A nanobody against a Qingdaovirus macro domain

The binder covered a surface of helices, loops and short stretches of strand on a macro domain-containing protein from Qingdaovirus. On one side lay acidic loops, and on the other a helical leucine with small and polar neighbours.

Target sequence: MSIRIVKGDAITALLNGDIDYLVHQTNAVGGFGSGIAGQIRKRIPQAYQAYKDNYDFWINQGYDNIPLGNISTGGNVIHLHSQLNYGRSGKRYTNYGAMANGFNYLPEVLYDMDESPEDIVIGLPYLMGCGLGGGDWNIVYELIEQCLAPNVKEVIIYQL

Starting nanobody: QVQLVETGGGLVQAGGSLRLSCVASGGTFRVLTMGWFRQAPGKERDFVAGIRFKRGSTYYQDSVKGRFTISRDNAKNTVYLQMNSLKPEDTAVYYCKAKIVELGEEDILNDVWGRGTLVTVSS

Folding the sequences together gives this model.
Amino acid sequence: MSIRIVKGDAITALLNGDIDYLVHQTNAVGGFGSGIAGQIRKRIPQAYQAYKDNYDFWINQGYDNIPLGNISTGGNVIHLHSQLNYGRSGKRYTNYGAMANGFNYLPEVLYDMDESPEDIVIGLPYLMGCGLGGGDWNIVYELIEQCLAPNVKEVIIYQL
Amino acid sequence: QVQLVETGGGLVQAGGSLRLSCVASGGTFRVLTMGWFRQAPGKERDFVAGIRFKRGSTYYQDSVKGRFTISRDNAKNTVYLQMNSLKPEDTAVYYCKAKIVELGEEDILNDVWGRGTLVTVSS
Repeated sequence: MSIRIVKGDAITALLNGDIDYLVHQTNAVGGFGSGIAGQIRKRIPQAYQAYKDNYDFWINQGYDNIPLGNISTGGNVIHLHSQLNYGRSGKRYTNYGAMANGFNYLPEVLYDMDESPEDIVIGLPYLMGCGLGGGDWNIVYELIEQCLAPNVKEVIIYQL
Repeated sequence: QVQLVETGGGLVQAGGSLRLSCVASGGTFRVLTMGWFRQAPGKERDFVAGIRFKRGSTYYQDSVKGRFTISRDNAKNTVYLQMNSLKPEDTAVYYCKAKIVELGEEDILNDVWGRGTLVTVSS
């Protein structure tokens, strides 16, 4: 199991076949318009549709939002619902416990998709959860190292 | 409008072998993955084997490991399934599936299925 940081665009890497799945953090309140989510919505519309369908499912069950730590998938994109809200206030919206729970749940999701996690290459964006989400990359990187990387073949972190 | 065409199905006695092929064609596209699913009478469609076209890595349902081998020819957008030591329970319609990227002003990921090819294994 290994982690690499490379220059590049994770969405392009997914569409070129360099990675098998793209993981990114999403909010839990139905937004999908900024940062990498906006580019995913544009280039992989079925990934957005899957996020929207999952959000609608939880709202229809009587929840105010997607329960944190849950995952949804579409178009080989994995939505990690690890922040409740979003904003520009400078506060931390990223929930590290939810991120860890999502990473630990991911192998089950991969098995359900007929994947062997030990053969899967995951891509994710550098500073995931750290921009407007307000997370600390040292903490997020440690979560990737301890909760994600041991369960898959390789993690590639894409820095634009 | 990418299409998948399977060939190589047929009738074979138990212990025998068959080789399935599936060709993706139509338009301008890149293949990300191709694989095989099968549907026996009265059952749901089950995964059999898959291959990632760029990396060449393969993955298999447990029941076919060691008996089936998936391979590809990148230049021909073709996937193959070599089926050895066939058993009557391998009898099914075998479907090719591909995840493809349609190339254009924006590249769009799509799933495409073939029409299937019948494999019958007699005892």

All structures and changes in binding described here came from computation, not experiment. Residues are numbered sequentially along each chain, not by an antibody scheme. Substitutions are always in the binder, and the residues they contact are the target's.

The first step changed leucine 32 to aspartate in CDR1 and valine 101 to lysine in CDR3. Leu32 had grazed Leu14 through Gly17, and Val101 had packed against Leu15. The pair was predicted to be strongly affinity-reducing. No reliable pose emerged, perhaps because charges suit this partly hydrophobic patch poorly.

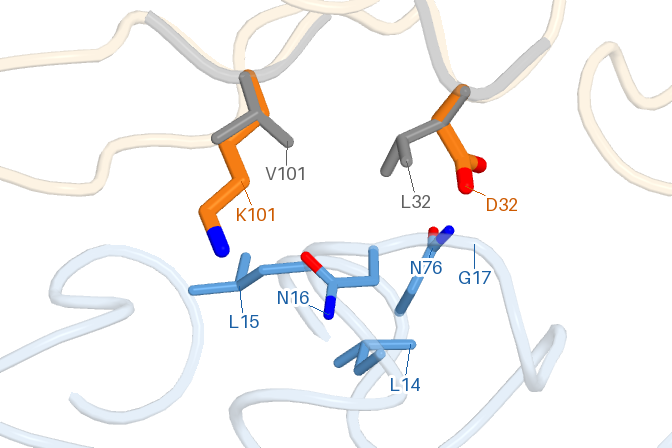
Leucine 32 to aspartate and valine 101 to lysine, laid onto the earlier pose near Leu14 through Gly17, with old side chains gray, new ones orange and target residues blue. Each close-up shows one of several predicted models, with close polar atoms joined by dashes; some don't hold up in repeat predictions, and the text doesn't count them.

Next came threonine 33 to arginine, at a CDR1 position with no persistent contact. One would expect this variant to bind about as tightly as the starting design, which remained the current lead. Arg33 formed a salt bridge with Glu115, but the binder's Arg52 stopped packing on Asp20, possibly offsetting it.

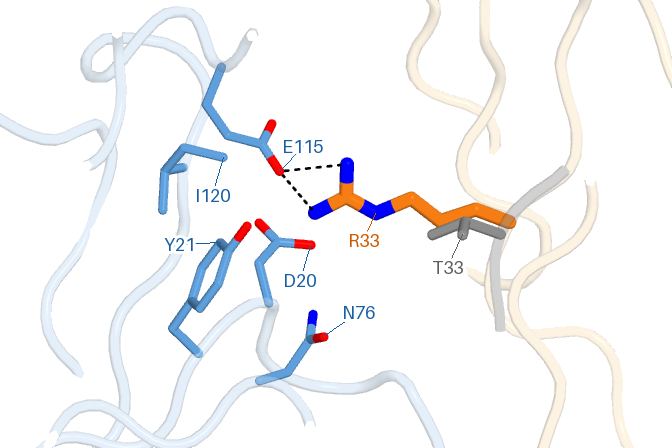
Threonine 33 to arginine, near Asp20 and Glu115.

Leucine 32 to glycine was paired with aspartate 107 to tryptophan in CDR3, where Asp107 had brushed Leu15 and Arg43. The computed result was a large loss of binding. The complex could not be placed with confidence, and either the missing leucine or the bulky indole could have been responsible.

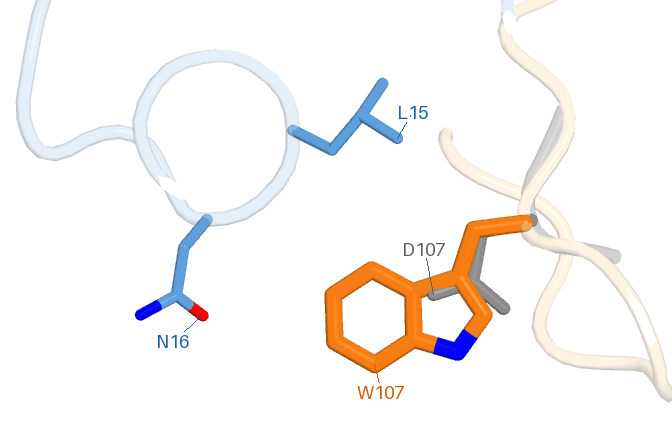
Aspartate 107 to tryptophan, near Leu15 and Asn16.

Leucine 109 to isoleucine altered a CDR3 residue that packed on Leu15 and Gly75 and hydrogen-bonded through its backbone to Gln46. Binding was predicted to improve, and this became the current lead. Ile109 kept those contacts and added Leu14 and Asn76, while the binder's Glu106 and Asp107 settled against Pro45 and Leu15. Branching nearer the backbone may have seated the loop better, although some contacts elsewhere lapsed.

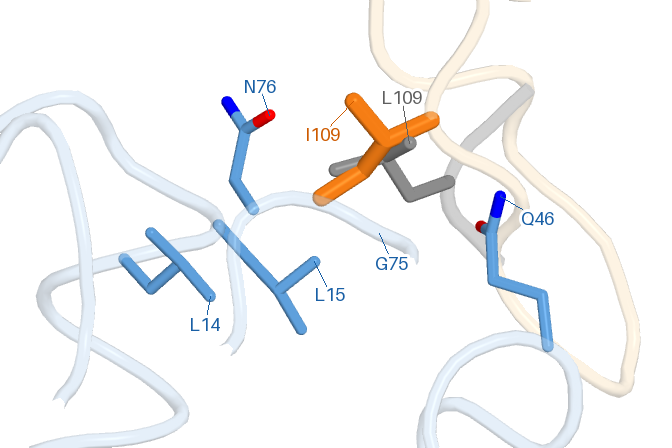
Leucine 109 to isoleucine, among Leu14, Leu15, Gln46, Gly75 and Asn76.

Valine 101 to asparagine and isoleucine 109 to valine then changed two residues resting on Leu15. In the model, the variant performed far worse than the current lead. It had no dependable pose, plausibly because both substitutions withdrew hydrophobic surface from that leucine.

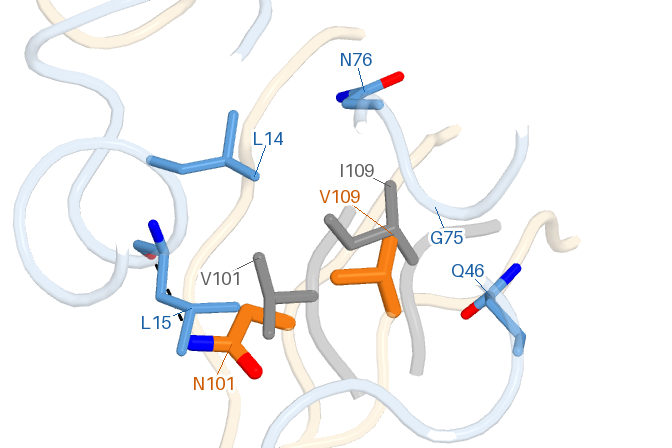
Valine 101 to asparagine and isoleucine 109 to valine, near Leu15, Gly75 and Asn76.

Threonine 33 to arginine returned alongside tyrosine 59 to arginine in CDR2, where Tyr59 had only skimmed Asp119. Predicted binding was better, and both were carried forward. Arg33 again paired with Glu115, while Arg59 bridged to Asp119 and both packed on and hydrogen-bonded to Ser116. Since Arg33 alone had been neutral in the starting design, Arg59 or the combination probably supplied the gain by complementing this acidic loop.

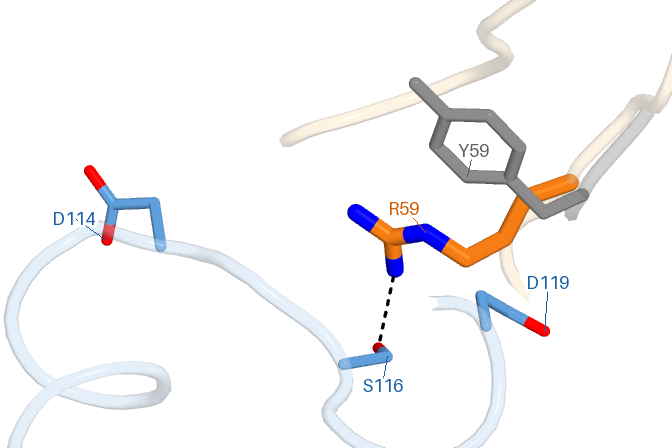
Tyrosine 59 to arginine, beside Asp114, Ser116 and Asp119.

The following step changed arginine 59 to lysine at that loop and valine 101 to leucine over Leu15. The pair was predicted to be affinity-reducing. Lys59 kept the salt bridge and hydrogen bond, and Leu101 still touched Leu15, but the binder's Asp107 and Ile109 left it. The larger leucine may have displaced CDR3, though its effect was not isolated.

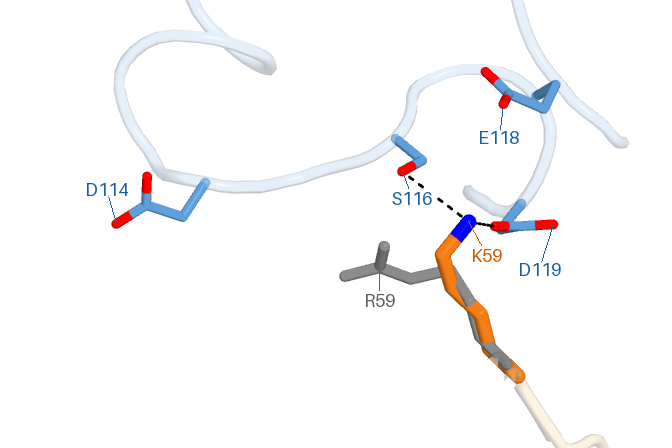
Arginine 59 to lysine, near Ser116 and Asp119.

Arginine 52 to tyrosine and arginine 59 to glutamine replaced the CDR2 partners of Asp20 and Asp119. One would expect much weaker binding than with the current lead. Both new residues packed on those aspartates without salt bridges, and the binder's Arg55 lost its hold on Gly17 and Asp18. Removing positive charge from an acidic face was the likely cost.

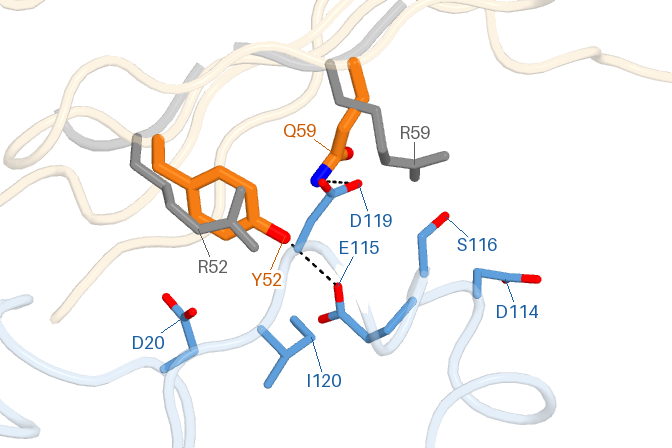
Arginine 52 to tyrosine and arginine 59 to glutamine, near Asp20, Ser116 and Asp119.

Lysine 99 to arginine concerned a CDR3 residue lying against Asn76. The computed result was parity with the current lead, which was retained. Arg99 added hydrogen bonds to Tyr21 and Asn76 and a salt bridge to Glu115, so the contacts alone did not explain the lack of gain.

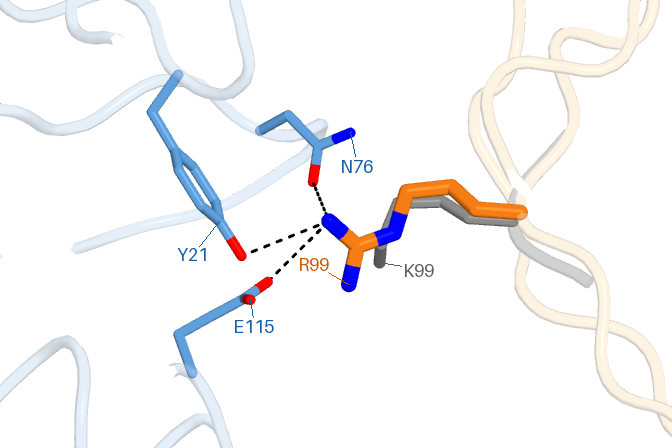
Lysine 99 to arginine, with Tyr21, Asn76 and Glu115.

Lysine 54 to threonine came with isoleucine 109 to glutamine. Lys54, in CDR2, had bridged to Asp18, and Ile109 had packed on Leu15, Gly75 and Asn76. Binding was predicted to weaken sharply. Thr54 exchanged the salt bridge for a hydrogen bond to the Asn16 backbone, while Gln109 kept the packing and added hydrogen bonds to Gly75 and Asn76. These probably could not repay the lost charge or the burial of an amide.

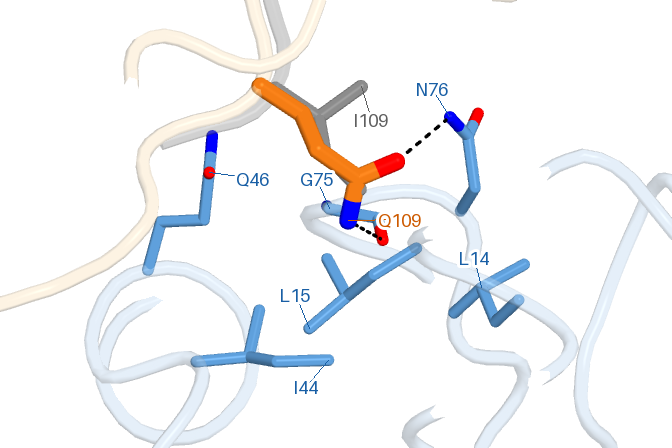
Isoleucine 109 to glutamine, near Leu15, Gln46, Gly75 and Asn76.

Valine 101 to isoleucine added a single carbon at the Leu15 contact. The modelled variant performed far worse than the current lead. Ile101 still packed there, but the binder's Asp107 left Leu15, and more distant contacts with Val121 and Ser116 weakened. As with leucine, extra bulk seemed to shift the binder.

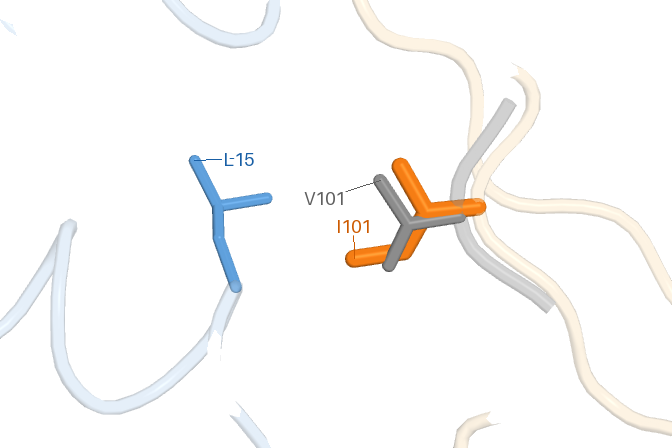
Valine 101 to isoleucine, against Leu15.

Arginine 33 to leucine and isoleucine 109 to histidine changed the partners of Glu115 and Leu15. Predicted binding was much poorer. Leu33 made no lasting contact, His109 packed on Leu14 instead of Leu15, and the binder's Arg55 lost its bonds to Gly17 and Asp18. A polar ring may fit poorly at 109, but the substitutions could not be separated.

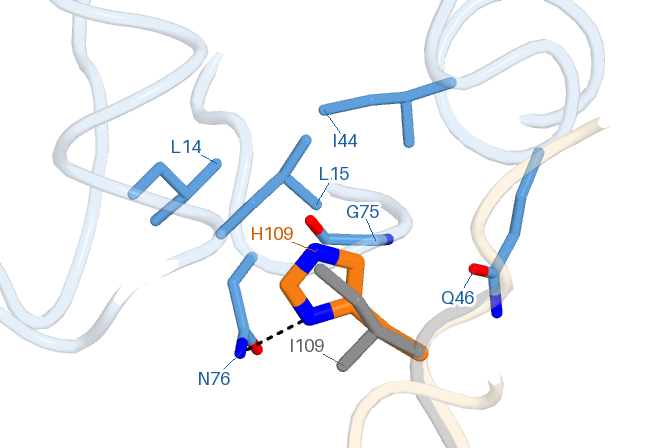
Isoleucine 109 to histidine, near Leu14, Leu15, Gly75 and Asn76.

Arginine 59 to tyrosine, at Ser116 and Asp119, was combined with aspartate 107 to proline. Asp107 had packed on Leu15 and shared a backbone hydrogen bond with Arg43. The pair was predicted to be affinity-neutral and was not kept. Tyr59 merely packed on Asp119, and Pro107, lacking an amide hydrogen, retained only Leu15. New contacts from the framework's Phe37 and Arg45 to Asp114 may have compensated.

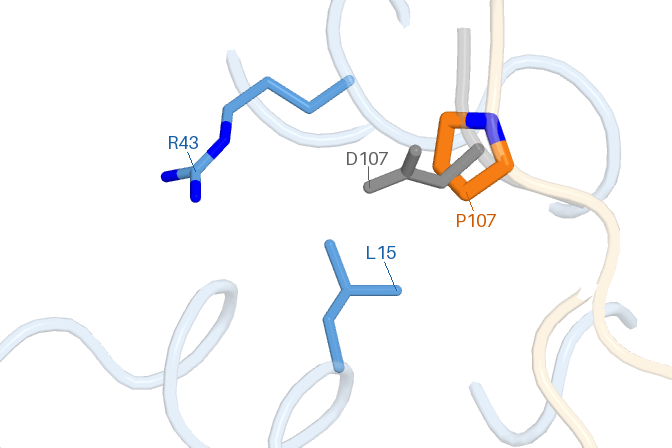
Aspartate 107 to proline, with Leu15 and Arg43.

Lysine 99 to glutamine and glutamate 106 to threonine altered the CDR3 residues packing on Asn76 and Pro45. One would expect this variant to bind more tightly, and it became the current lead. Gln99 hydrogen-bonded to Asn76, and Thr106 stayed on Pro45. Neutral side chains may be cheaper to bury at these uncharged partners, though neither could take the credit alone.

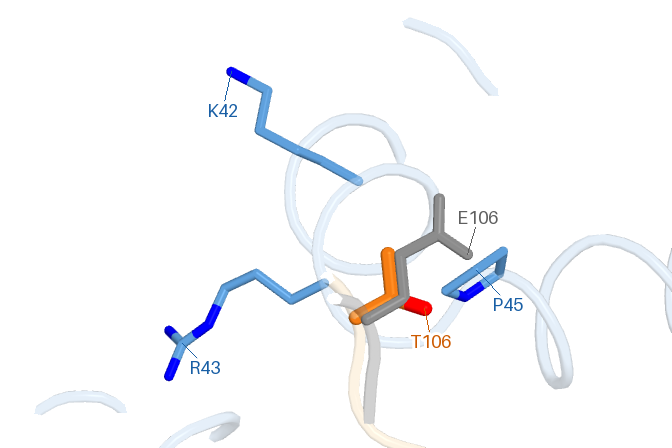
Glutamate 106 to threonine, near Lys42, Arg43 and Pro45.

Arginine 55 to lysine changed a CDR2 residue that bridged to Asp20, hydrogen-bonded to the Gly17 and Asp18 backbone, and packed on Asp18 and Val121. The computed result was a large loss relative to the current lead. Lys55 kept only the packing on Asp18. Charge alone was apparently insufficient, since a guanidinium can engage several acceptors at once.

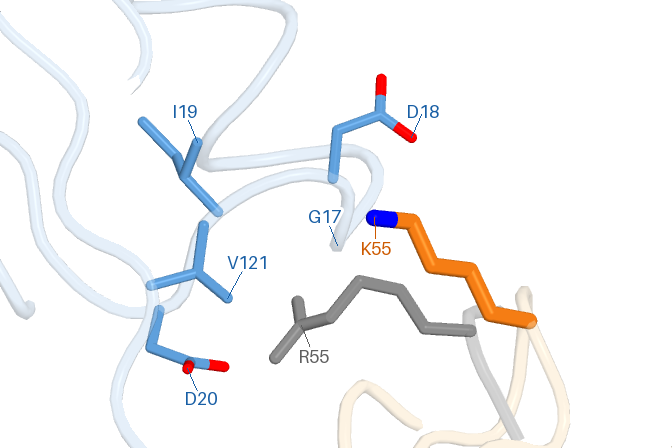
Arginine 55 to lysine, beside Gly17, Asp18, Asp20 and Val121.

Arginine 55 to alanine, at the same loop, was paired with isoleucine 109 to valine at Leu15. Binding was predicted to weaken. Ala55 made no sustained contact, and Val109 no longer reached Leu15. The binder's Arg33 picked up Asp20, which may explain why the loss was milder than with lysine.

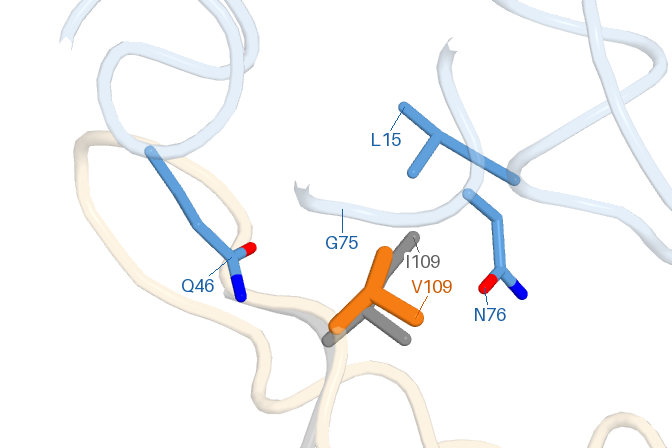
Isoleucine 109 to valine, near Leu15, Gly75 and Asn76.

Arginine 55 to histidine was tried with threonine 106 to valine, at the contacts with Gly17 through Asp20 and with Pro45. In the model, the variant performed worse than the current lead. Val106 stayed on Pro45, but His55 offered only a hydrogen bond to Asp18. The binder's Arg33 again took up Asp20, seemingly an incomplete replacement for the arginine's network.

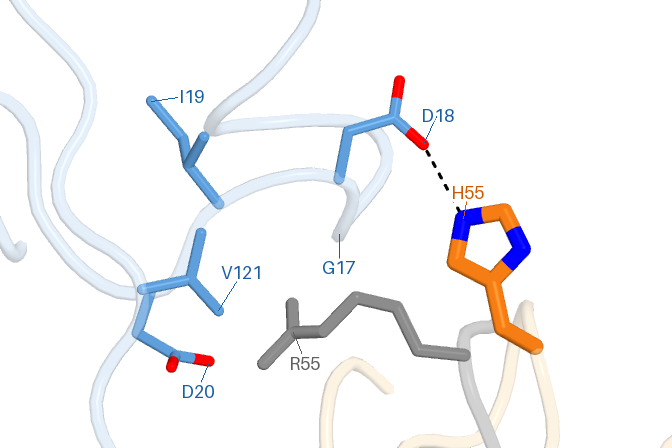
Arginine 55 to histidine, beside Gly17, Asp18, Asp20 and Val121.

The best design overall carried threonine 33 to arginine, tyrosine 59 to arginine, lysine 99 to glutamine, glutamate 106 to threonine and leucine 109 to isoleucine. It was predicted to bind far better than the start, with a confidently modelled interface.

Final nanobody: QVQLVETGGGLVQAGGSLRLSCVASGGTFRVLRMGWFRQAPGKERDFVAGIRFKRGSTRYQDSVKGRFTISRDNAKNTVYLQMNSLKPEDTAVYYCKAQIVELGETDIINDVWGRGTLVTVSS

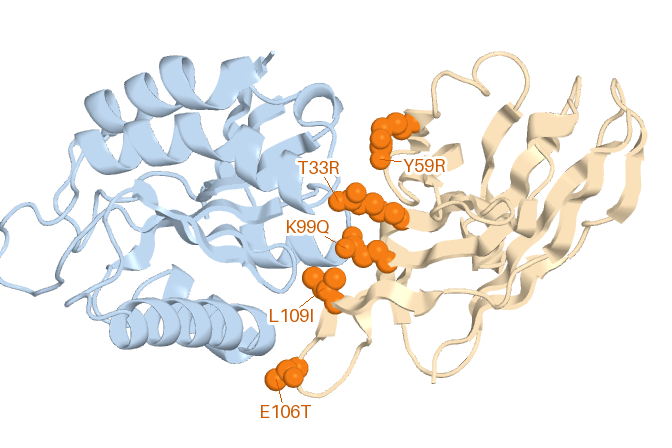
The final complex, with the target pale blue, the binder pale orange and side chains that differ from the start as orange spheres.

The predictions favored a basic face against the target's acidic loops. Arginine specifically was preferred at binder position 55, supported by Arg52 at Asp20, Lys54 at Asp18, Arg33 at Glu115 and Arg59 near Ser116, although Arg59 appeared replaceable in one combination. Around the target's Leu15 they favored closely fitted aliphatic residues, valine at 101 and isoleucine at 109, with neutral Gln99 and Thr106 together facing Asn76 and Pro45. They argued against extra bulk at 101 and any replacement of Arg55. Less directly, because these came in pairs, they disfavored replacing Leu32, putting polar residues at 101 or 109, and removing the charges at 52 or 54.